Side-chain replacements in a minibinder for a Sphingobacteriaceae anti-sigma factor antagonist

The binder covers a mostly helical surface of an anti-sigma factor antagonist from Sphingobacteriaceae. Leucines, valines and a methionine make much of this surface nonpolar. Serines and a glycine lie toward one end, and lysines, arginines and an aspartate add charge.

Target sequence: MILRTHLLNNALIADIQLKEANLANAEQFKSELMSLINKGNKYVIVNFEQVIYVDSSFLGALVSALKLAMNNGGDIAVVGLNNDIRSLFQLVRLDKVFRIYTNTQEALTGA

The binder is a helical miniprotein of 65 residues.

Starting sequence: MTPAEEQYARELLLDLLVFVIGVFAGQYDPAVVKDFIYELSRRLKEAGWPEVADEFEELIRPRLQ

Co-folded model of the target and the binder:
């Protein structure tokens, strides 16, 4: 399993258990995250603190999951981005579609 | 921009991102999704994010030729 989860307040926190988030794990990540959303978790906080690298396939998986969450009336927040990954999010304008916070505590209060 | 207008623009951008990233990841044939990409870009401009829409059109244009 790629995601380790726990519930805090009204949000599900999903910790990515990968250093490199790439094509090799993008489909499993998407499947696990979409399953959590389909179980009724409306506000999901995806935690990247262990992640040092992402590629376009992983970003595509994340975007697909956000679309599902929003279709279900929910949202996905992103936390724990290192500087390189945060710059990549900004380059492809994921900063316009995701709520991005430094840590889970800030994400919980920023809804 | 109102929260409802922003939510609509976010939805358009998400749809556009799905197609654009999918093309770069080799998941979609550019010829098949070309019309969807340009229509979503047009709607995104009308929704109030013309700079974002223009950036994606420039980014994807070589793949759609």
């Amino acid at each position: 399993m790629i995601l380790r989860t726990h519930l805090l307040n009204n949000a599900l926190i999903a910790d990515i258990q990968l250093k490199e988030a790439n094509l090799a794990n993008a489909e499993q990540f998407k499947s696990e995250l979409m399953s959590l959303i389909n179980k009724g978790n409306k506000y999901v906080i995806v935690n990247f603190e262990q992640v040092i690298y992402v590629d376009s396939s992983f970003l595509g998986a994340l975007v697909s999951a956000l679309k599902l969450a929003m279709n279900n009336g929910g949202d996905i927040a992103v936390v724990g981005l290192n500087n390189d990954i945060r710059s990549l999010f900004q380059l492809v304008r994921l900063d316009k579609v995701f709520r991005i916070y430094t840590n889970t505590q800030e994400a919980l209060t920023g809804a | 921009m109102t929260p409802a207008e922003e939510q609509y623009a976010r939805e358009l951008l998400l749809d556009l991102l799905v197609f654009v990233i999918g093309v770069f990841a080799g998941q979609y044939d550019p010829a098949v999704v070309k019309d969807f990409i340009y229509e979503l870009s047009r709607r995104l401009k009308e929704a109030g994010w013309p700079e974002v829409a223009d950036e994606f059109e420039e980014l994807i244009r070589p793949r759609l030729q």

In the starting design, the binder's first helix lies across target V63, L66, K67, M70 and V97, while a loop and its third helix meet target V92, R93 and K96. All structures and binding changes here come from computational prediction, and none is measured. Each mutant is made from and compared with the template, meaning the best design up to that point.

1. L14->Y, in the binder's first helix, is predicted to weaken binding greatly. The leucine sits among target V63, L66, K67 and M70, whereas the tyrosine mutant cannot be placed on the target with confidence. A long, rigid ring with a polar tip is probably too much for a space that accommodates leucine. The starting design remains the template.

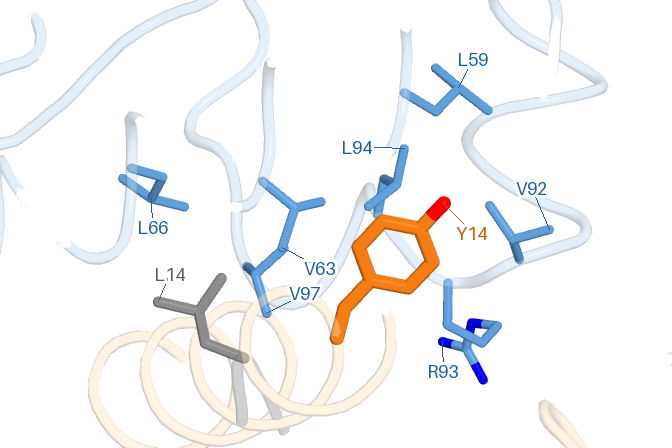
L14->Y is laid onto the template's pose near target V63, L66, L94 and V97, with the old side chain in gray, the new one in orange and target residues in blue. Each close-up shows one of several predicted models, with close polar atoms joined by dashes; the discussion ignores those that don't recur across predictions.

2. F56->Y, in the third helix, leaves predicted binding about the same. The phenylalanine rests against target V92 and R93. The tyrosine still leans on R93 and forms a hydrogen bond to the backbone of V92. That bond may only repay the cost of taking a hydroxyl out of water, and the template keeps F56.

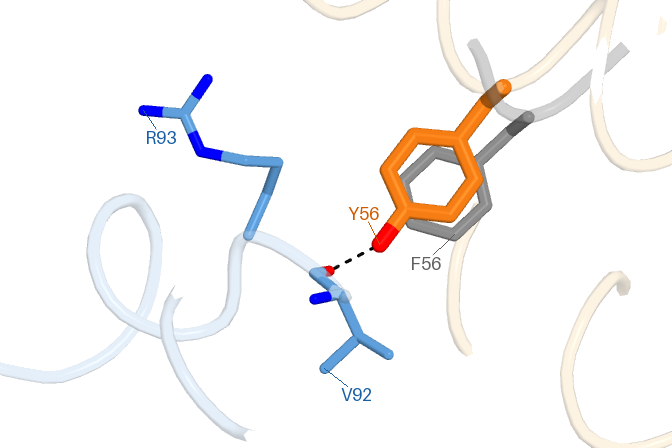
F56->Y is shown beside target V92 and R93.

3. I21->L, in the first helix, brings a large predicted gain. The isoleucine only grazes target S56, G60 and V63, but the leucine settles against target L59 and G60, and binder L17 picks up a contact with target V63. Glycine has no side chain and leaves a shallow hollow on a helix. Leucine, which branches farther from the backbone than isoleucine, plausibly reaches into that hollow better. This mutant becomes the template.

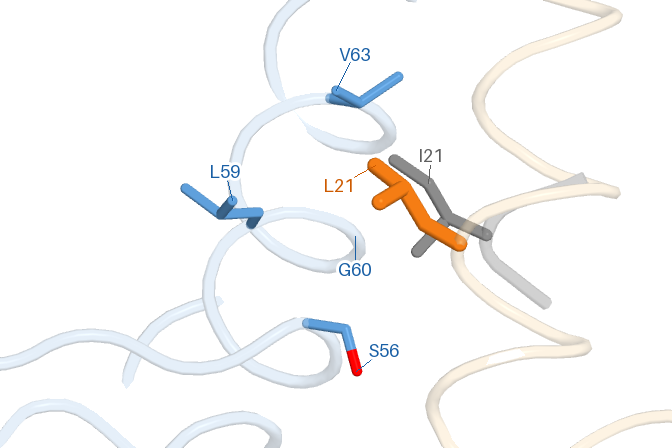
I21->L is shown with target S56, L59, G60 and V63.

4. With F56->L, the design is predicted to bind far worse. The ring it removes lies against target V92 and R93, and the mutant has no reliable bound arrangement from which to read new contacts. In this template the ring may support the interface or the seating of the third helix, but the cause is unresolved. The replacement is not kept.

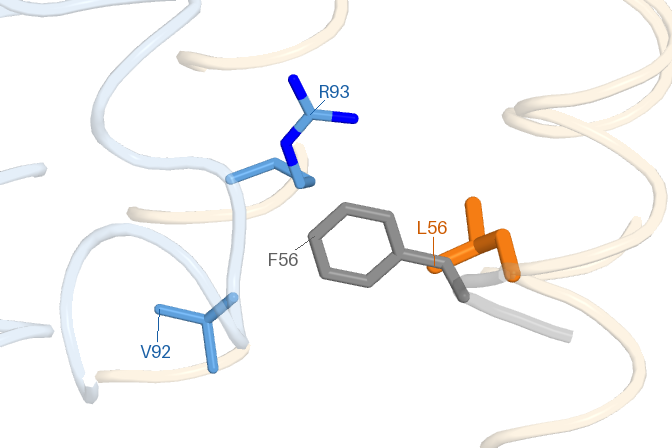
F56->L is laid onto the template's pose next to target V92 and R93.

5. A25->H, in the first helix, lowers predicted affinity. The alanine fits against target S56 and S57. The histidine keeps those contacts and hydrogen-bonds to both serines, including the backbone of S57. Farther along the helix, however, binder L14, L17 and L21 lose touch with target V97, V63 and L59, respectively. The larger residue seems to shift the helix, trading nonpolar packing for less valuable polar bonds. A25 stays.

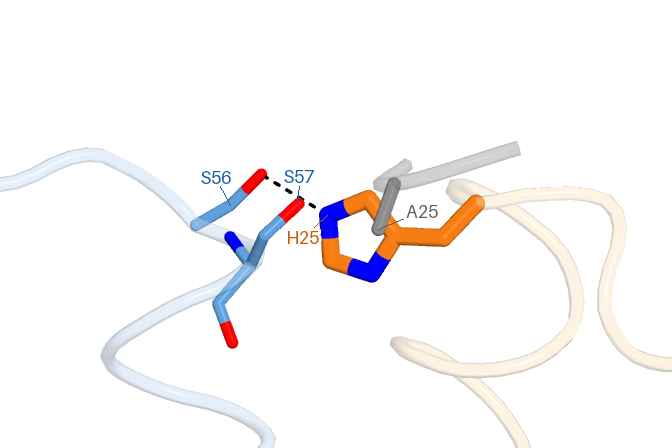
A25->H is shown beside target S56 and S57.

6. V18->F in the first helix and W49->R in the loop together give a large predicted loss. At binder position 18, valine skims target V63, S64 and K67, and phenylalanine does little more against G60, V63 and S64. The tryptophan lies against target K96, while the arginine finds no lasting partner. A new contact between binder F24 and target V92 does not compensate. Putting a positive charge in place of a ring beside lysine is a plausible cause, but the two replacements cannot be separated here. Neither is kept.

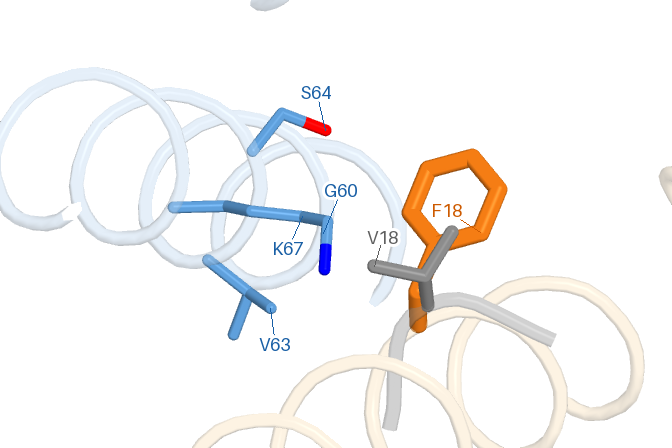
V18->F is shown with target G60, V63, S64 and K67.

7. R10->K, in the first helix, is predicted to be tolerated, with essentially no change in binding. The arginine touches target M70 and V97, forms a salt bridge with D75 and hydrogen-bonds to the backbone of V97, but it also sits near the like charge of target R99. The lysine retains only the packing against M70 and V97. Either the polar contacts add little, or their loss is balanced by less repulsion. The template retains R10.

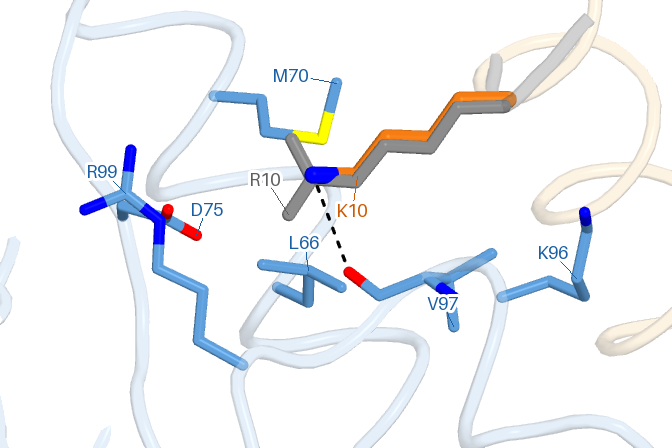
R10->K is shown among target M70, D75, V97 and R99.

8. Pairing V18->I with W49->M is predicted to be very damaging. The isoleucine makes firmer contact with target V63 than valine does, but the methionine fails to hold the tryptophan's place on target K96. Binder R10 also loses its packing against target V97, and binder L17 against V63. A flexible chain may be a poor substitute for the broad indole ring, although this pair alone cannot assign the loss. The template is unchanged.

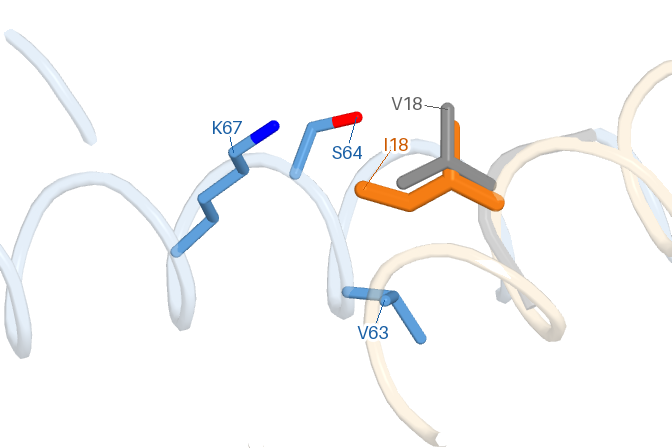
V18->I is shown with target V63, S64 and K67.

9. V52->L, in the third helix, is predicted to weaken binding. Both side chains rest on target R93, so the local contacts do not explain the difference. Elsewhere, binder L17 parts from target V63, which suggests that the longer side chain may alter how the binder sits. V52 is retained.

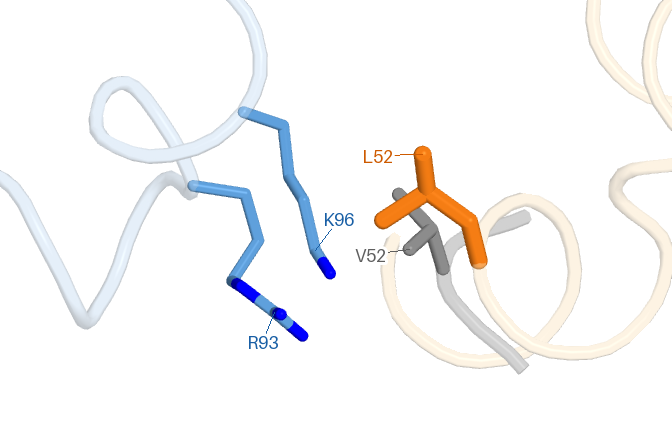
V52->L is shown near target R93 and K96.

10. With F36->D, in the second helix, predicted affinity rises. Neither residue has a persistent contact with the target, so the interface offers no direct explanation. An aspartate might suit this position in the binder's own fold, or its negative charge might complement the basic site from a distance. The mutant becomes the template, now carrying L21 and D36.

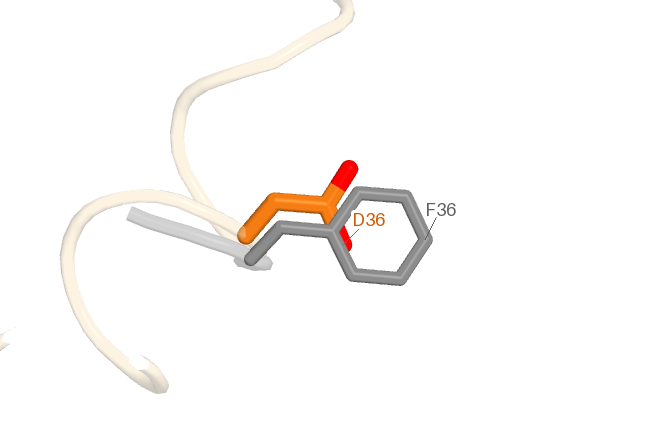
F36->D is shown with no target residue close enough to be drawn.

11. L14->Y, made on this new template, again gives a large predicted loss. Here the leucine nestles among target L66, K67, M70 and V97, and the tyrosine mutant once more has no dependable placement. The same result in two backgrounds supports the inference that this space is too tight for a bulky aromatic side chain. The template keeps L14.

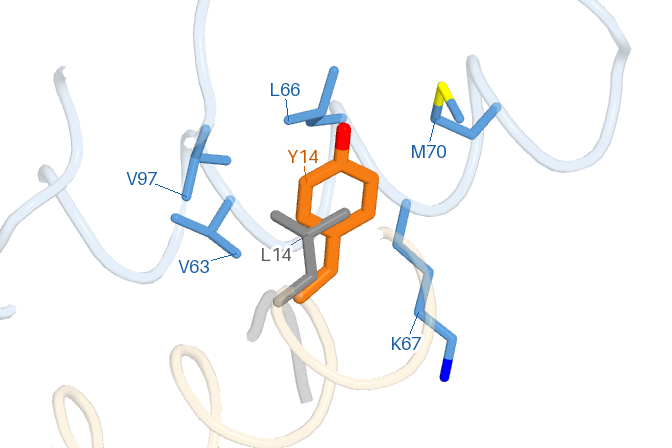
L14->Y is shown with target V63, L66, K67, M70 and V97.

12. The mutant combining D15->Q in the first helix with W49->Q in the loop is predicted to bind far worse. The salt bridge from binder D15 to target K67 becomes a hydrogen bond, and Q49 only brushes target K96, where tryptophan makes solid contact. Binder L59 gains a contact with target V92. The hold on both lysines appears looser, and either change could account for the loss. Neither is carried forward.

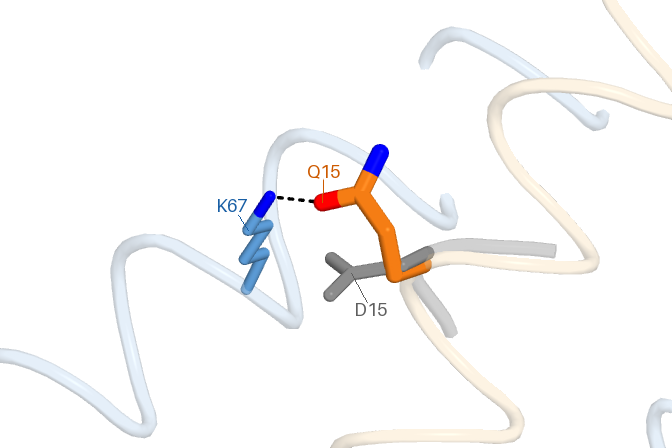
D15->Q is shown beside target K67.

13. L13->P, in the first helix, makes predicted affinity fall sharply. The leucine lies against target K96 and V97, and no trustworthy complex emerges for the proline mutant. Proline lacks the backbone hydrogen that a helix needs for its bonding, so it probably distorts the main binding helix as well as removing a nonpolar contact. L13 stays.

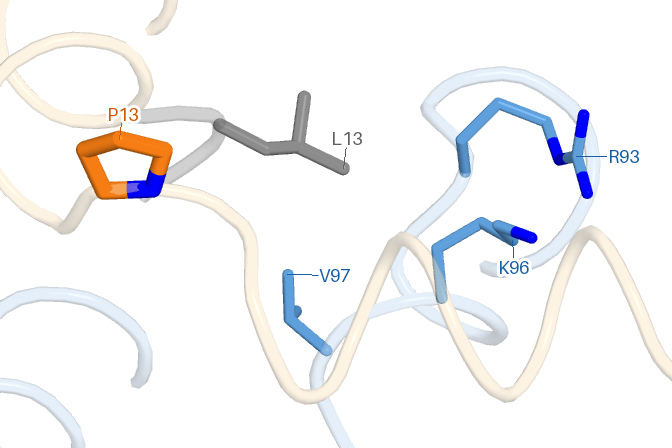
L13->P is laid onto the template's pose near target R93, K96 and V97.

14. F56->L, now made with D36 present, is predicted to be advantageous. Phenylalanine contacts target V92 and R93, while leucine contacts only V92. Binder L59 gains a contact with target L91, and binder L17 loses those with target V63 and L94, consistent with a shift in seating. The same replacement is predicted to be very damaging in mutant 4, whose template differs only at binder position 36. Its effect therefore appears to depend on the background, in a way the contacts do not explain. L56 joins the template.

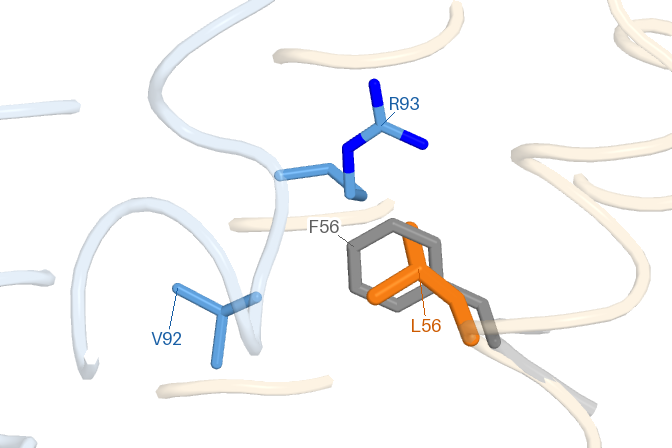
F56->L is shown beside target V92 and R93.

15. V18->I on its own makes no appreciable difference to predicted binding. The valine is only just in reach of target V63, S64 and K67, whereas isoleucine presses against V63 and K67, and binder L14 gains a contact with V63. The added packing is apparently not enough to matter. This result also points to W49->M as the likelier source of the loss in mutant 8, though the templates differ. The template stays as it is.

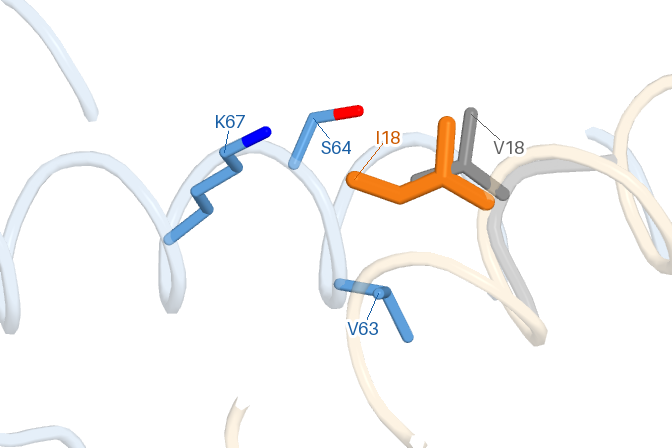
V18->I is shown next to target V63, S64 and K67.

16. W49->S in the loop and L59->F in the binder's third helix are together predicted to weaken binding greatly. The serine does not maintain the tryptophan's contact with target K96. The phenylalanine reaches target V92 as well as L91, which the leucine already touches, but binder L17 loses target V92 and binder V52 loses target K96. Neither replacement is isolated, although removal of W49 is shared with mutants 6, 8 and 12. Both are set aside.

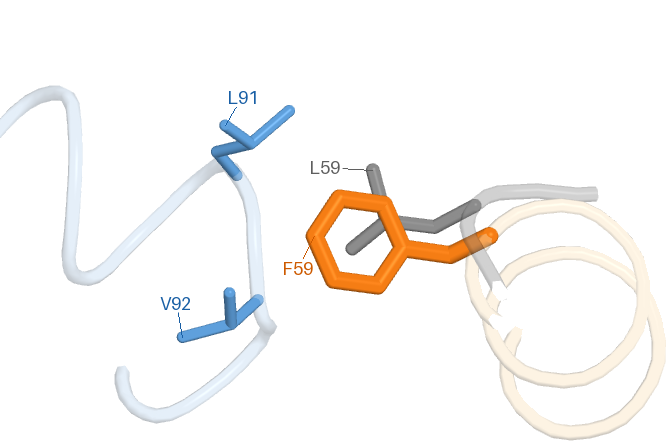
Binder L59->F is shown with target L91 and V92.

17. L14->V and V18->I, one turn apart on the first helix, are together predicted to strengthen binding. V14 keeps the leucine's contacts with target K67, M70 and V97 but gives up L66, while I18 turns a glancing approach into packing against target V63 and K67. Since V18->I alone is neutral on the same template, the gain appears to need V14, either by itself or in partnership with I18. A smaller side chain next to a larger one may let the helix lie more evenly. Both replacements are kept.

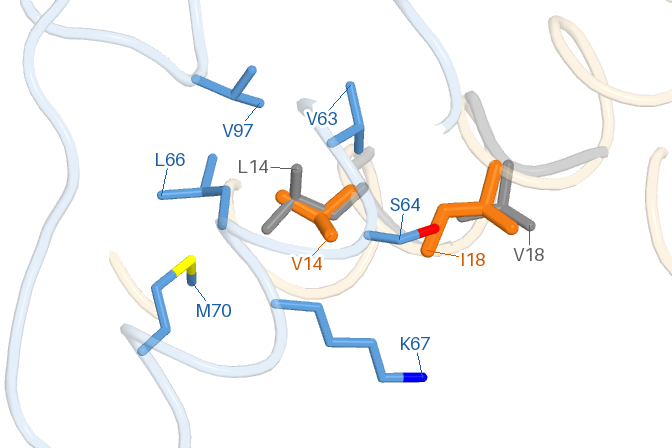
L14->V and V18->I are shown with target V63, S64, L66, K67, M70 and V97.

Mutant 17 is the best design of the series. It carries L14->V, V18->I, I21->L, F36->D and F56->L, has a confidently modelled interface, and is predicted to bind far better than the starting design.

Final sequence: MTPAEEQYARELLVDLLIFVLGVFAGQYDPAVVKDDIYELSRRLKEAGWPEVADELEELIRPRLQ

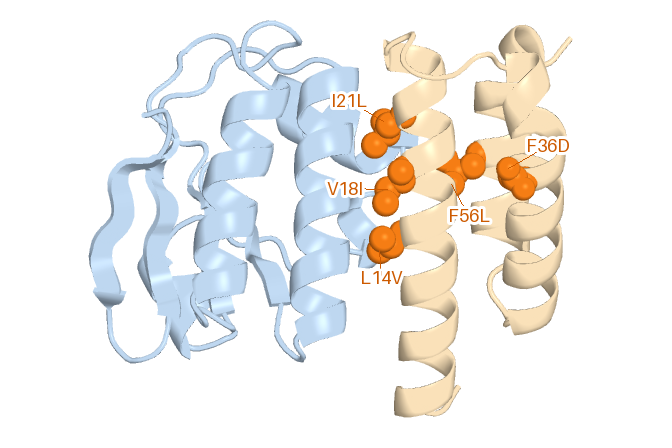
The whole final complex is shown with the target in pale blue, the binder in pale orange and the side chains that differ from the start as orange spheres.

Against this target, the predictions favor a first helix that presents a row of aliphatic side chains of well-matched size. Binder L21 against target L59 and G60 has the clearest support. Position 14 suits valine or leucine beside target M70 and V97, with V14 and I18 the best combination tried. Binder L13 and L17 cover target V97 and its surroundings, and a small residue such as alanine suits position 25 against target S56 and S57.

Across the rest of the site, the predictions favor keeping binder W49 on target K96. Every mutant lacking it shows a large predicted loss, although each also carries another replacement. Valine is preferred to leucine at binder position 52, and nonpolar residues at binder 56 and 59 meet target V92 and L91. Leucine at 56 is favored only alongside D36, which itself brings a predicted gain from outside the interface. Binder R10, D15 and E55 pair with target D75, K67 and R93, respectively, but lysine serves about as well at position 10, and the other salt bridges are not tested in isolation.

The predictions argue against tyrosine at binder position 14, histidine at 25 and proline within the binding helix. They also discourage trading close nonpolar packing for extra hydrogen bonds, or assuming that a replacement will behave the same way in another background.